The target is the CRM domain of the chloroplastic/mitochondrial CRM-domain containing factor CFM3 from Zea mays.

Target sequence: ETITDEERFMFRKLGLRMKAFLLLGRRGVFDGTIENMHLHWKYRELVKILVKAKSFADVKRIALSLEAESGGILVSVDKVSKGYAIVVFRGKNYRRPSSLR

Starting minibinder, 94 residues: SEIAKELIKKATDPGLKAMLQKLHEKIEAAGPETKKIKELWKKLKKVAEEIMELIEKLEKASEKEFEKLMEKNYKKKEELDDLAEELEEEAAKQ

This is the structural model for those sequences.
Amino acid sequence: ETITDEERFMFRKLGLRMKAFLLLGRRGVFDGTIENMHLHWKYRELVKILVKAKSFADVKRIALSLEAESGGILVSVDKVSKGYAIVVFRGKNYRRPSSLR
Amino acid sequence: SEIAKELIKKATDPGLKAMLQKLHEKIEAAGPETKKIKELWKKLKKVAEEIMELIEKLEKASEKEFEKLMEKNYKKKEELDDLAEELEEEAAKQ
């Protein structure tokens, strides 16, 4: 449902140290990003998404869209060397959507 | 481009298909296909096909294989994004 501030702090630290496993290029959400998030969540509670975008405002909009569409919990949005990193938690009671099998 | 059309038909992932359609339309609108544009489409097609194969492997992957395959997938998507930008830049010269 939601995570506490303490959980968010921990998840942010863990997520930022992960290798980036998903890329949203300059053309936004393409190549089935939602499906790829759920593929990643098979084995990991967190997904790290690198976004190559011009502004933080754009990245925040993208992050909120990813949270809403994936059903995950947005953990953090941080500036990193190659763009912005979005970390999303799958949820404490995660189950893969049946439509994605 | 015929290369682009074949790739779009082959793409089963809706997001990839949509991106390729938009890219193809933008490149066609810029002018006739040059030799350089055709070469870039060939490179992009190869990378996109590799991505589709990696996604199939990821769907069947064990936990042990998962991280390595996801890293490869990320790098290939980075290549695809770079090639798409090169196509747009080359088309803009027309």

All structures and binding effects described here are computed rather than measured, with each outcome predicted by evaluating a modelled interface.

## Round 1

If I55L, Y74F and K77Q are applied to the starting binder, predicted binding goes up. On binder helix 4, Phe74 keeps the tyrosine's contacts with target Ala20, Phe21, Leu22 and Leu23 and adds Leu50, suggesting that this nonpolar patch suits a ring without a hydroxyl. Nearby, Gln77 trades the lysine's salt bridge to target Asp31 for hydrogen bonds to the target backbone at Phe21 and Leu23. On helix 3, Leu55 only grazes target Asn36, as isoleucine did. Their contributions cannot be separated, and all three mutations enter the working design.

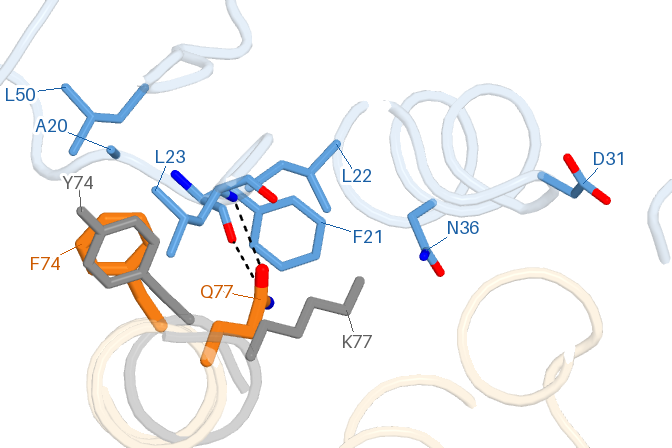
Y74F and K77Q near target Ala20 to Leu23, Asp31 and Leu50, with old side chains gray, new ones orange and target residues blue. These views use one predicted model apiece and draw its polar contacts as dashes; the text goes by what most predictions agree on, which may be fewer bonds.

## Round 2

Introduced into the working design, M70A and E85D produce a predicted gain in binding. Both lie on helix 4. Ala70 still touches target Phe21 but gives up the methionine's contact with His40, perhaps relieving crowding. Asp85 forms salt bridges with target Arg26 and Arg27, whereas the longer glutamate paired only with Arg26. Either change could account for the gain, and both are kept.

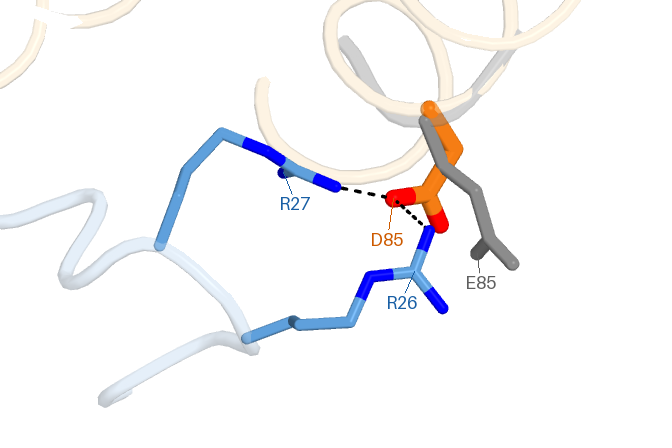
E85D beside target Arg26 and Arg27.

## Round 3

Predicted affinity after D13A and D81E stands below that of the working design. Ala13 removes a binder loop charge close to target Glu35, which should ease repulsion. On helix 4, however, Glu81 moves from target Leu23 to Gly25 and loses the salt bridge to Lys52, keeping the one to Arg27. The extra methylene may misplace the carboxylate. Neither mutation is retained.

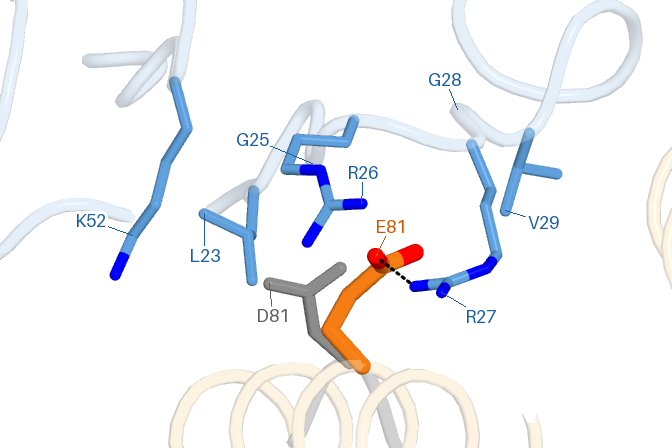
D81E among target Leu23, Gly25, Arg27 and Lys52.

## Round 4

If A61M and E63Y are applied, binding is predicted to fall sharply. In the working design, the backbone of loop residue Ala61 hydrogen-bonds to target Tyr43, and Glu63 on helix 4 rests against the same tyrosine. The mutant cannot be placed reliably on the target, so no new contacts explain the loss. The pair is discarded.

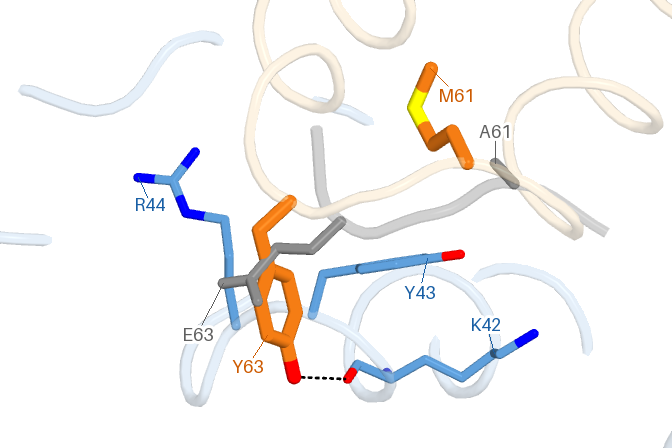
A61M and E63Y with target Lys42, Tyr43 and Arg44.

## Round 5

Introducing D13K and I51N probably produces a loss in predicted binding. Binder Lys13 turns the repulsion with target Glu35 into a salt bridge, but binder Glu59 now approaches that acid and loses its backbone hydrogen bond to target Lys42. Position 51 has no persistent target contact in either form, so polar asparagine may act indirectly by unsettling helix 3. The working design is unchanged.

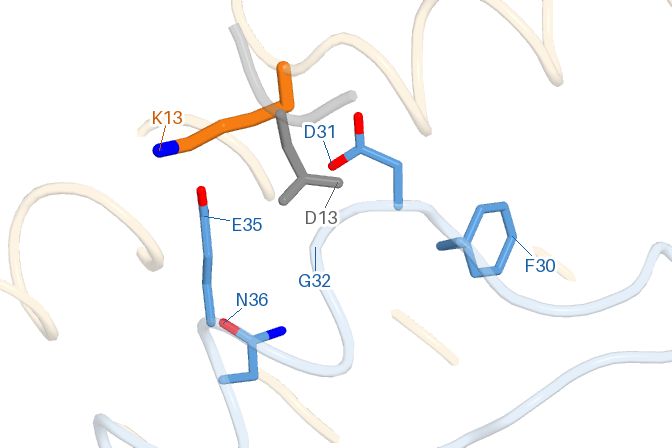
D13K near target Asp31, Glu35 and Asn36.

## Round 6

Computed affinity after Q77Y and D85E stands about level with that of the working design. Binder Tyr77 lies against target Leu23 in place of the glutamine's hydrogen bonds to the target backbone, while Glu85 keeps target Arg26 and loses Arg27. New packing, including binder Ala18 against target Val29, may offset the lost polar contacts. Neither mutation is adopted.

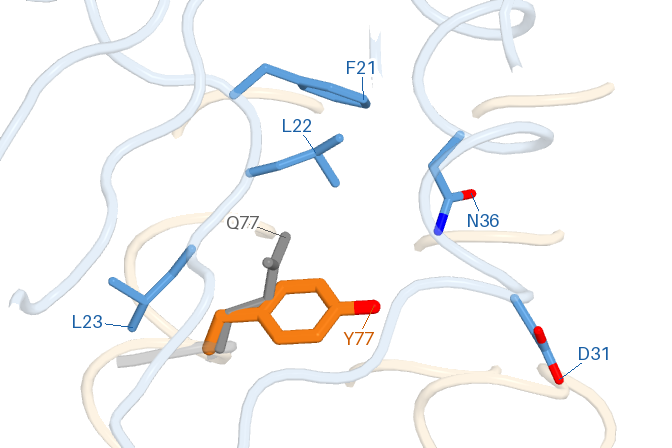
Q77Y beside target Phe21, Leu22 and Leu23.

## Round 7

With K38E and S62E applied, binding is expected to stay roughly flat. Position 38 on helix 3 has no lasting target contact with either charge, and binder loop position 62 only brushes target Tyr43 before and after. Such peripheral sites plausibly matter little, and the mutations are left out.

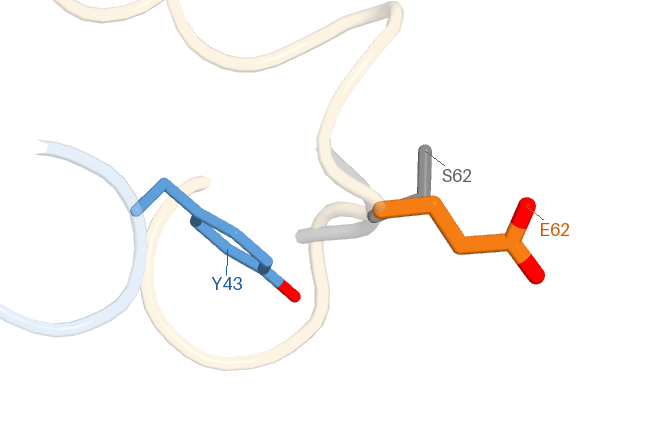
S62E beside target Tyr43.

## Round 8

In the working design, A61S and A70F produce a probable loss in modelled binding. Binder Ser61 preserves the backbone hydrogen bond to target Tyr43. Phe70 reaches beyond target Phe21 to Leu39 and His40, while binder Asp81 loses its salt bridge to target Lys52. The ring may gain its contacts at the expense of the fit further along helix 4. Both alanines stay.

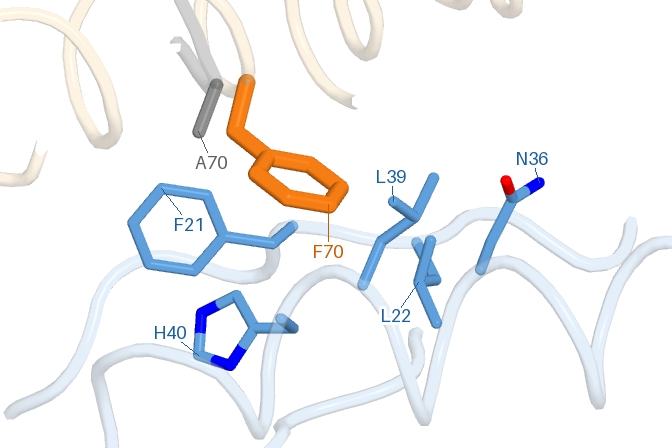
A70F among target Phe21, Leu39 and His40.

## Round 9

After D13H and E63I, predicted affinity lies below that of the working design. Binder His13 meets target Asp31, where the aspartate sat near Glu35, and Ile63 maintains contact with target Tyr43. The binder shifts, however: its Gly15 and Leu16 gain backbone hydrogen bonds to target Asp31, while Glu59 and Ala61 lose theirs to target Lys42 and Tyr43. Binder Phe66 also leaves Tyr43. The exchange appears unfavorable and is not carried forward.

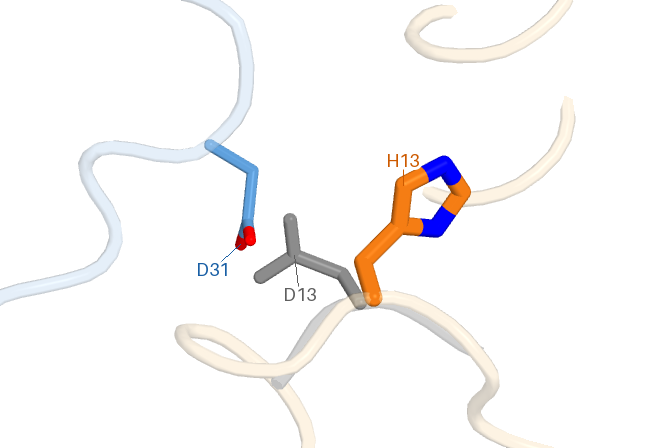
D13H near target Asp31, with the old binder laid onto the new pose.

## Round 10

If K9A, D13A and D81E are applied, predicted binding goes down. Position 9 on helix 1 has no stable target contact before or after, and uncharged Ala13 only skims target Glu35. Binder Glu81 holds target Leu23 and Arg27 but again loses Lys52, and binder Glu78 loses its salt bridge to target Lys82. The echo of round 3 suggests a preference for Asp81, although D13A accompanies the change both times. All three mutations are dropped.

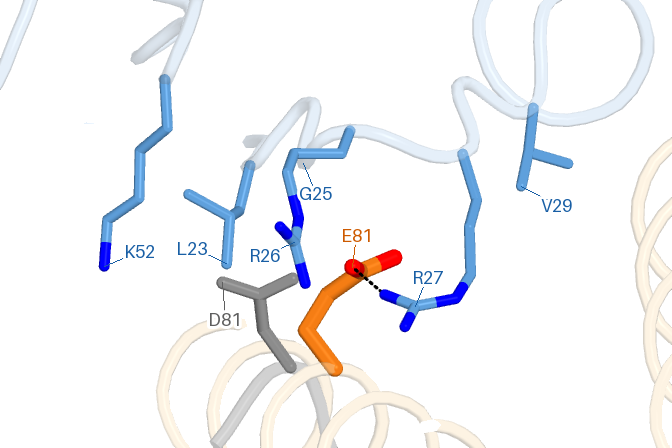
D81E with target Leu23, Gly25, Arg27 and Lys52.

## Round 11

Introduced together, L55Y and E63K produce a gain in predicted binding. Where Leu55 scarcely reached the target helix, Tyr55 lies against its Asn36 and Leu39 and hydrogen-bonds to Asn36. Binder Lys63 touches target Tyr43 as glutamate did, and Ala18 and Lys22 on helix 2 gain contact with target Phe30. Tyrosine's reach and polar tip offer the likelier explanation, though its effect is not isolated. Both mutations join the working design.

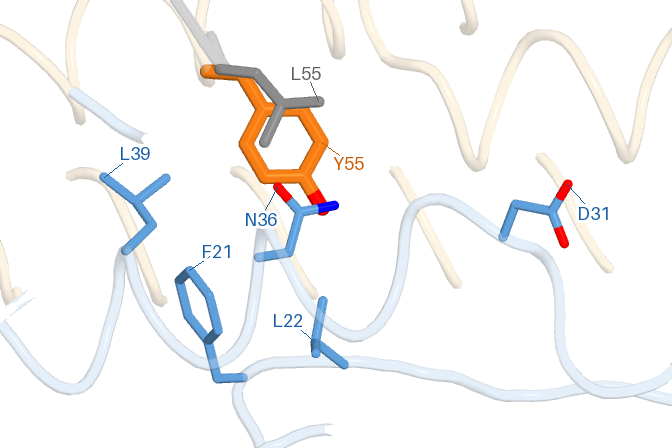
L55Y near target Phe21, Asn36 and Leu39.

## Round 12

Modelled affinity after M19F and Y55L stands below that of the updated working design. Restoring Leu55 removes the hydrogen bond to target Asn36 and the contact with Leu39. On helix 2, Phe19 keeps the methionine's contact with target Arg27 but loses Phe30, as do binder Ala18 and Lys22. Either site could be responsible, so Met19 and Tyr55 both remain.

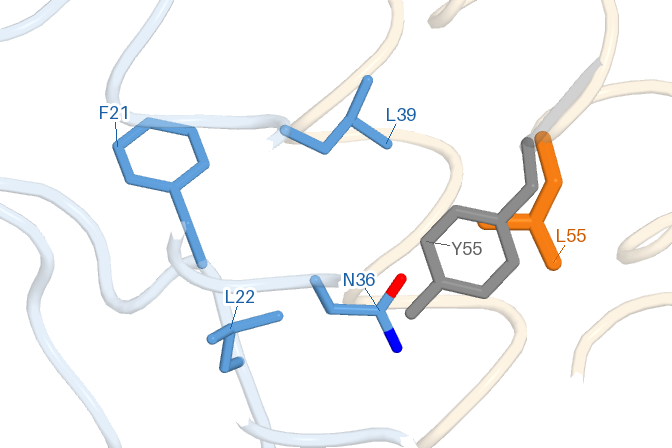
Y55L near target Phe21, Asn36 and Leu39.

## Round 13

If M19Y and A70M are applied, binding is predicted to drop steeply. Binder Tyr19 still touches target Arg27 and Phe30, but its neighbors Ala18 and Lys22 lose Phe30, and binder Asp13 loses a hydrogen bond to target Asn36. Met70 keeps target Phe21 and regains His40. As in round 8, a larger residue at binder position 70 accompanies a poorer prediction, consistent with crowding. Neither mutation is kept.

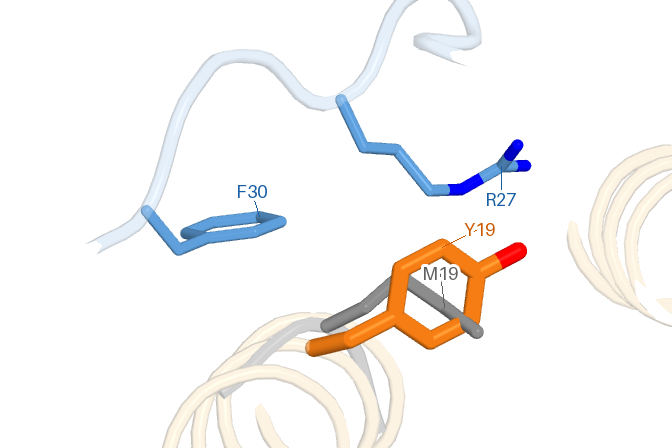
M19Y beside target Arg27 and Phe30.

## Round 14

Introduced into the working design, K63D and F74P produce a large predicted loss in binding. Binder Asp63 exchanges contact with target Tyr43 for a salt bridge to Arg44. Pro74 retains target Phe21 and Leu22 but loses Ala20, Leu23 and Leu50, and the binder changes position. Proline lacks both the aromatic surface and a backbone amide hydrogen, so it may uncover the patch and distort helix 4. The pair is rejected.

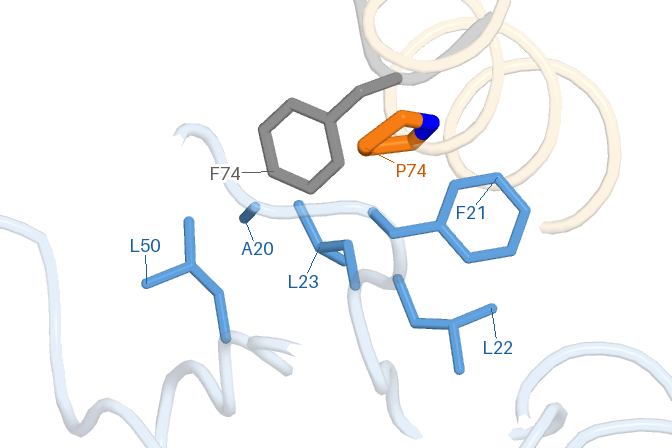
F74P with target Ala20 to Leu23 and Leu50.

## Round 15

Expected affinity after P14N and D81W stands far below that of the working design. Asn14 on helix 2, like the proline, makes only glancing contact around target Gly32. Binder Trp81 spreads over target Leu23, Gly25, Arg27 and Phe30 and hydrogen-bonds to the Leu23 backbone, but forfeits the salt bridges to Arg27 and Lys52. Broader packing seems a poor substitute for charge here, and both mutations are set aside.

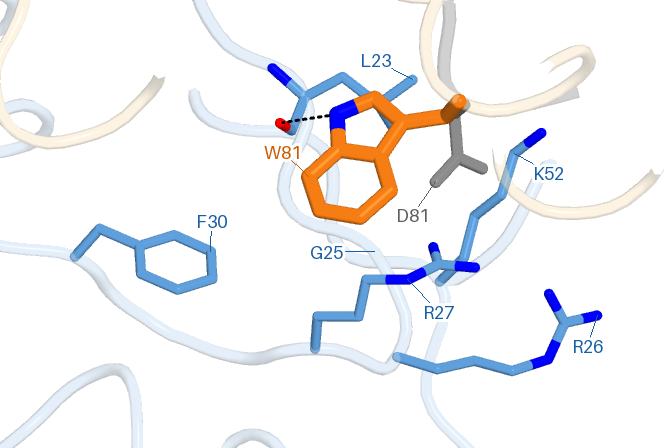
D81W among target Leu23, Gly25, Arg27, Phe30 and Lys52.

## Round 16

With E59Q and D81Y applied, predicted binding goes down sharply. Gln59 on helix 3 keeps its backbone hydrogen bond to target Lys42, but loses Leu39 and touches Arg101 without the former salt bridge. Binder Tyr81, like tryptophan, bonds to the backbone of target Leu23 while giving up the ionic pairing with Arg27 and Lys52. Removing acids that face basic residues plausibly explains the loss, and the working design keeps both.

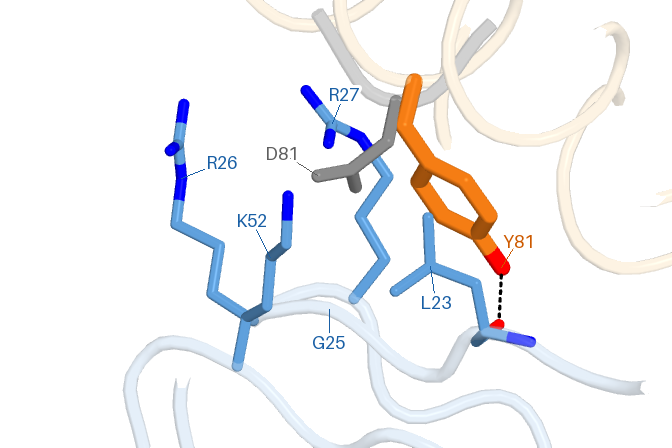
D81Y near target Leu23, Arg27 and Lys52.

## Round 17

Introducing M19R and F74A produces a large loss in computed binding. The variant has no dependable modelled placement, so only the old contacts offer clues. Ala74 removes the ring that covered the target's nonpolar patch, and Arg19 puts a positive charge where methionine touched target Arg27 and Phe30. Neither is carried forward.

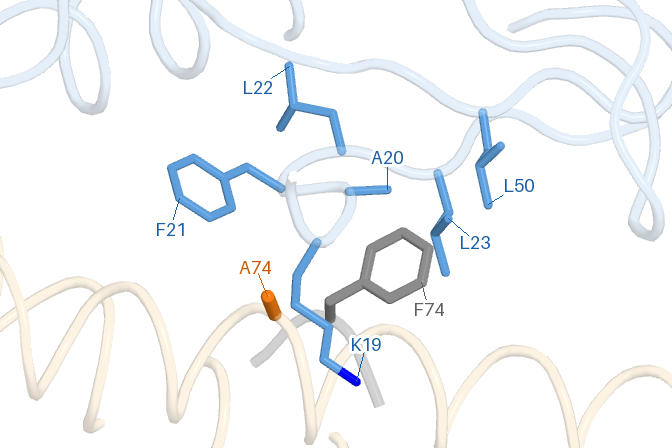
F74A with target Lys19 to Leu23 and Leu50.

## What the predictions favor

The best design is that of round 11, which differs from the start by I55Y, E63K, M70A, Y74F, K77Q and E85D. Its predicted binding is far better than that of the starting binder, and its interface is modelled with confidence.

Final sequence: SEIAKELIKKATDPGLKAMLQKLHEKIEAAGPETKKIKELWKKLKKVAEEIMELYEKLEKASKKEFEKLAEKNFKKQEELDDLADELEEEAAKQ

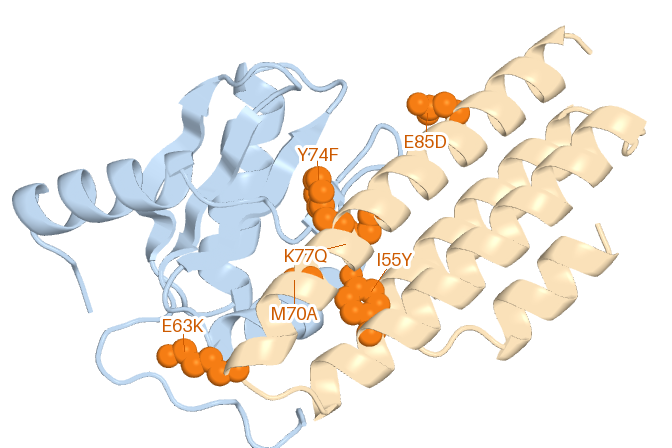
The final complex, with the target pale blue, the binder pale orange and side chains that differ from the start as orange spheres.

Because mutations always come in groups, preferences at single positions remain inferences. The predictions favor an interface carried by binder helix 4. Its nonpolar section places Phe74 on target Ala20 to Leu23 and Leu50, Phe66 against target Phe21, Leu39, His40 and Tyr43, and a small Ala70 between them. Gln77 bonds to the target backbone, although tyrosine appears tolerated there. Its acidic section pairs the short Asp81 with target Arg27 and Lys52, and Asp85 with target Arg26 and Arg27, supported by binder Glu67, Glu71, Glu78, Asp82 and Glu88.

Elsewhere on the binder, the predictions favor a hydrogen-bonding aromatic, Tyr55, at target Asn36, an acid at position 59 near target Arg101, and flexible Met19 against target Phe30. They also favor keeping binder Asp13 and the backbone hydrogen bonds to target Lys42 and Tyr43. They disfavor proline or alanine at binder position 74, longer or aromatic residues at 81, bulk at 70, and rings or arginine at 19, even where the replacement touches more of the target.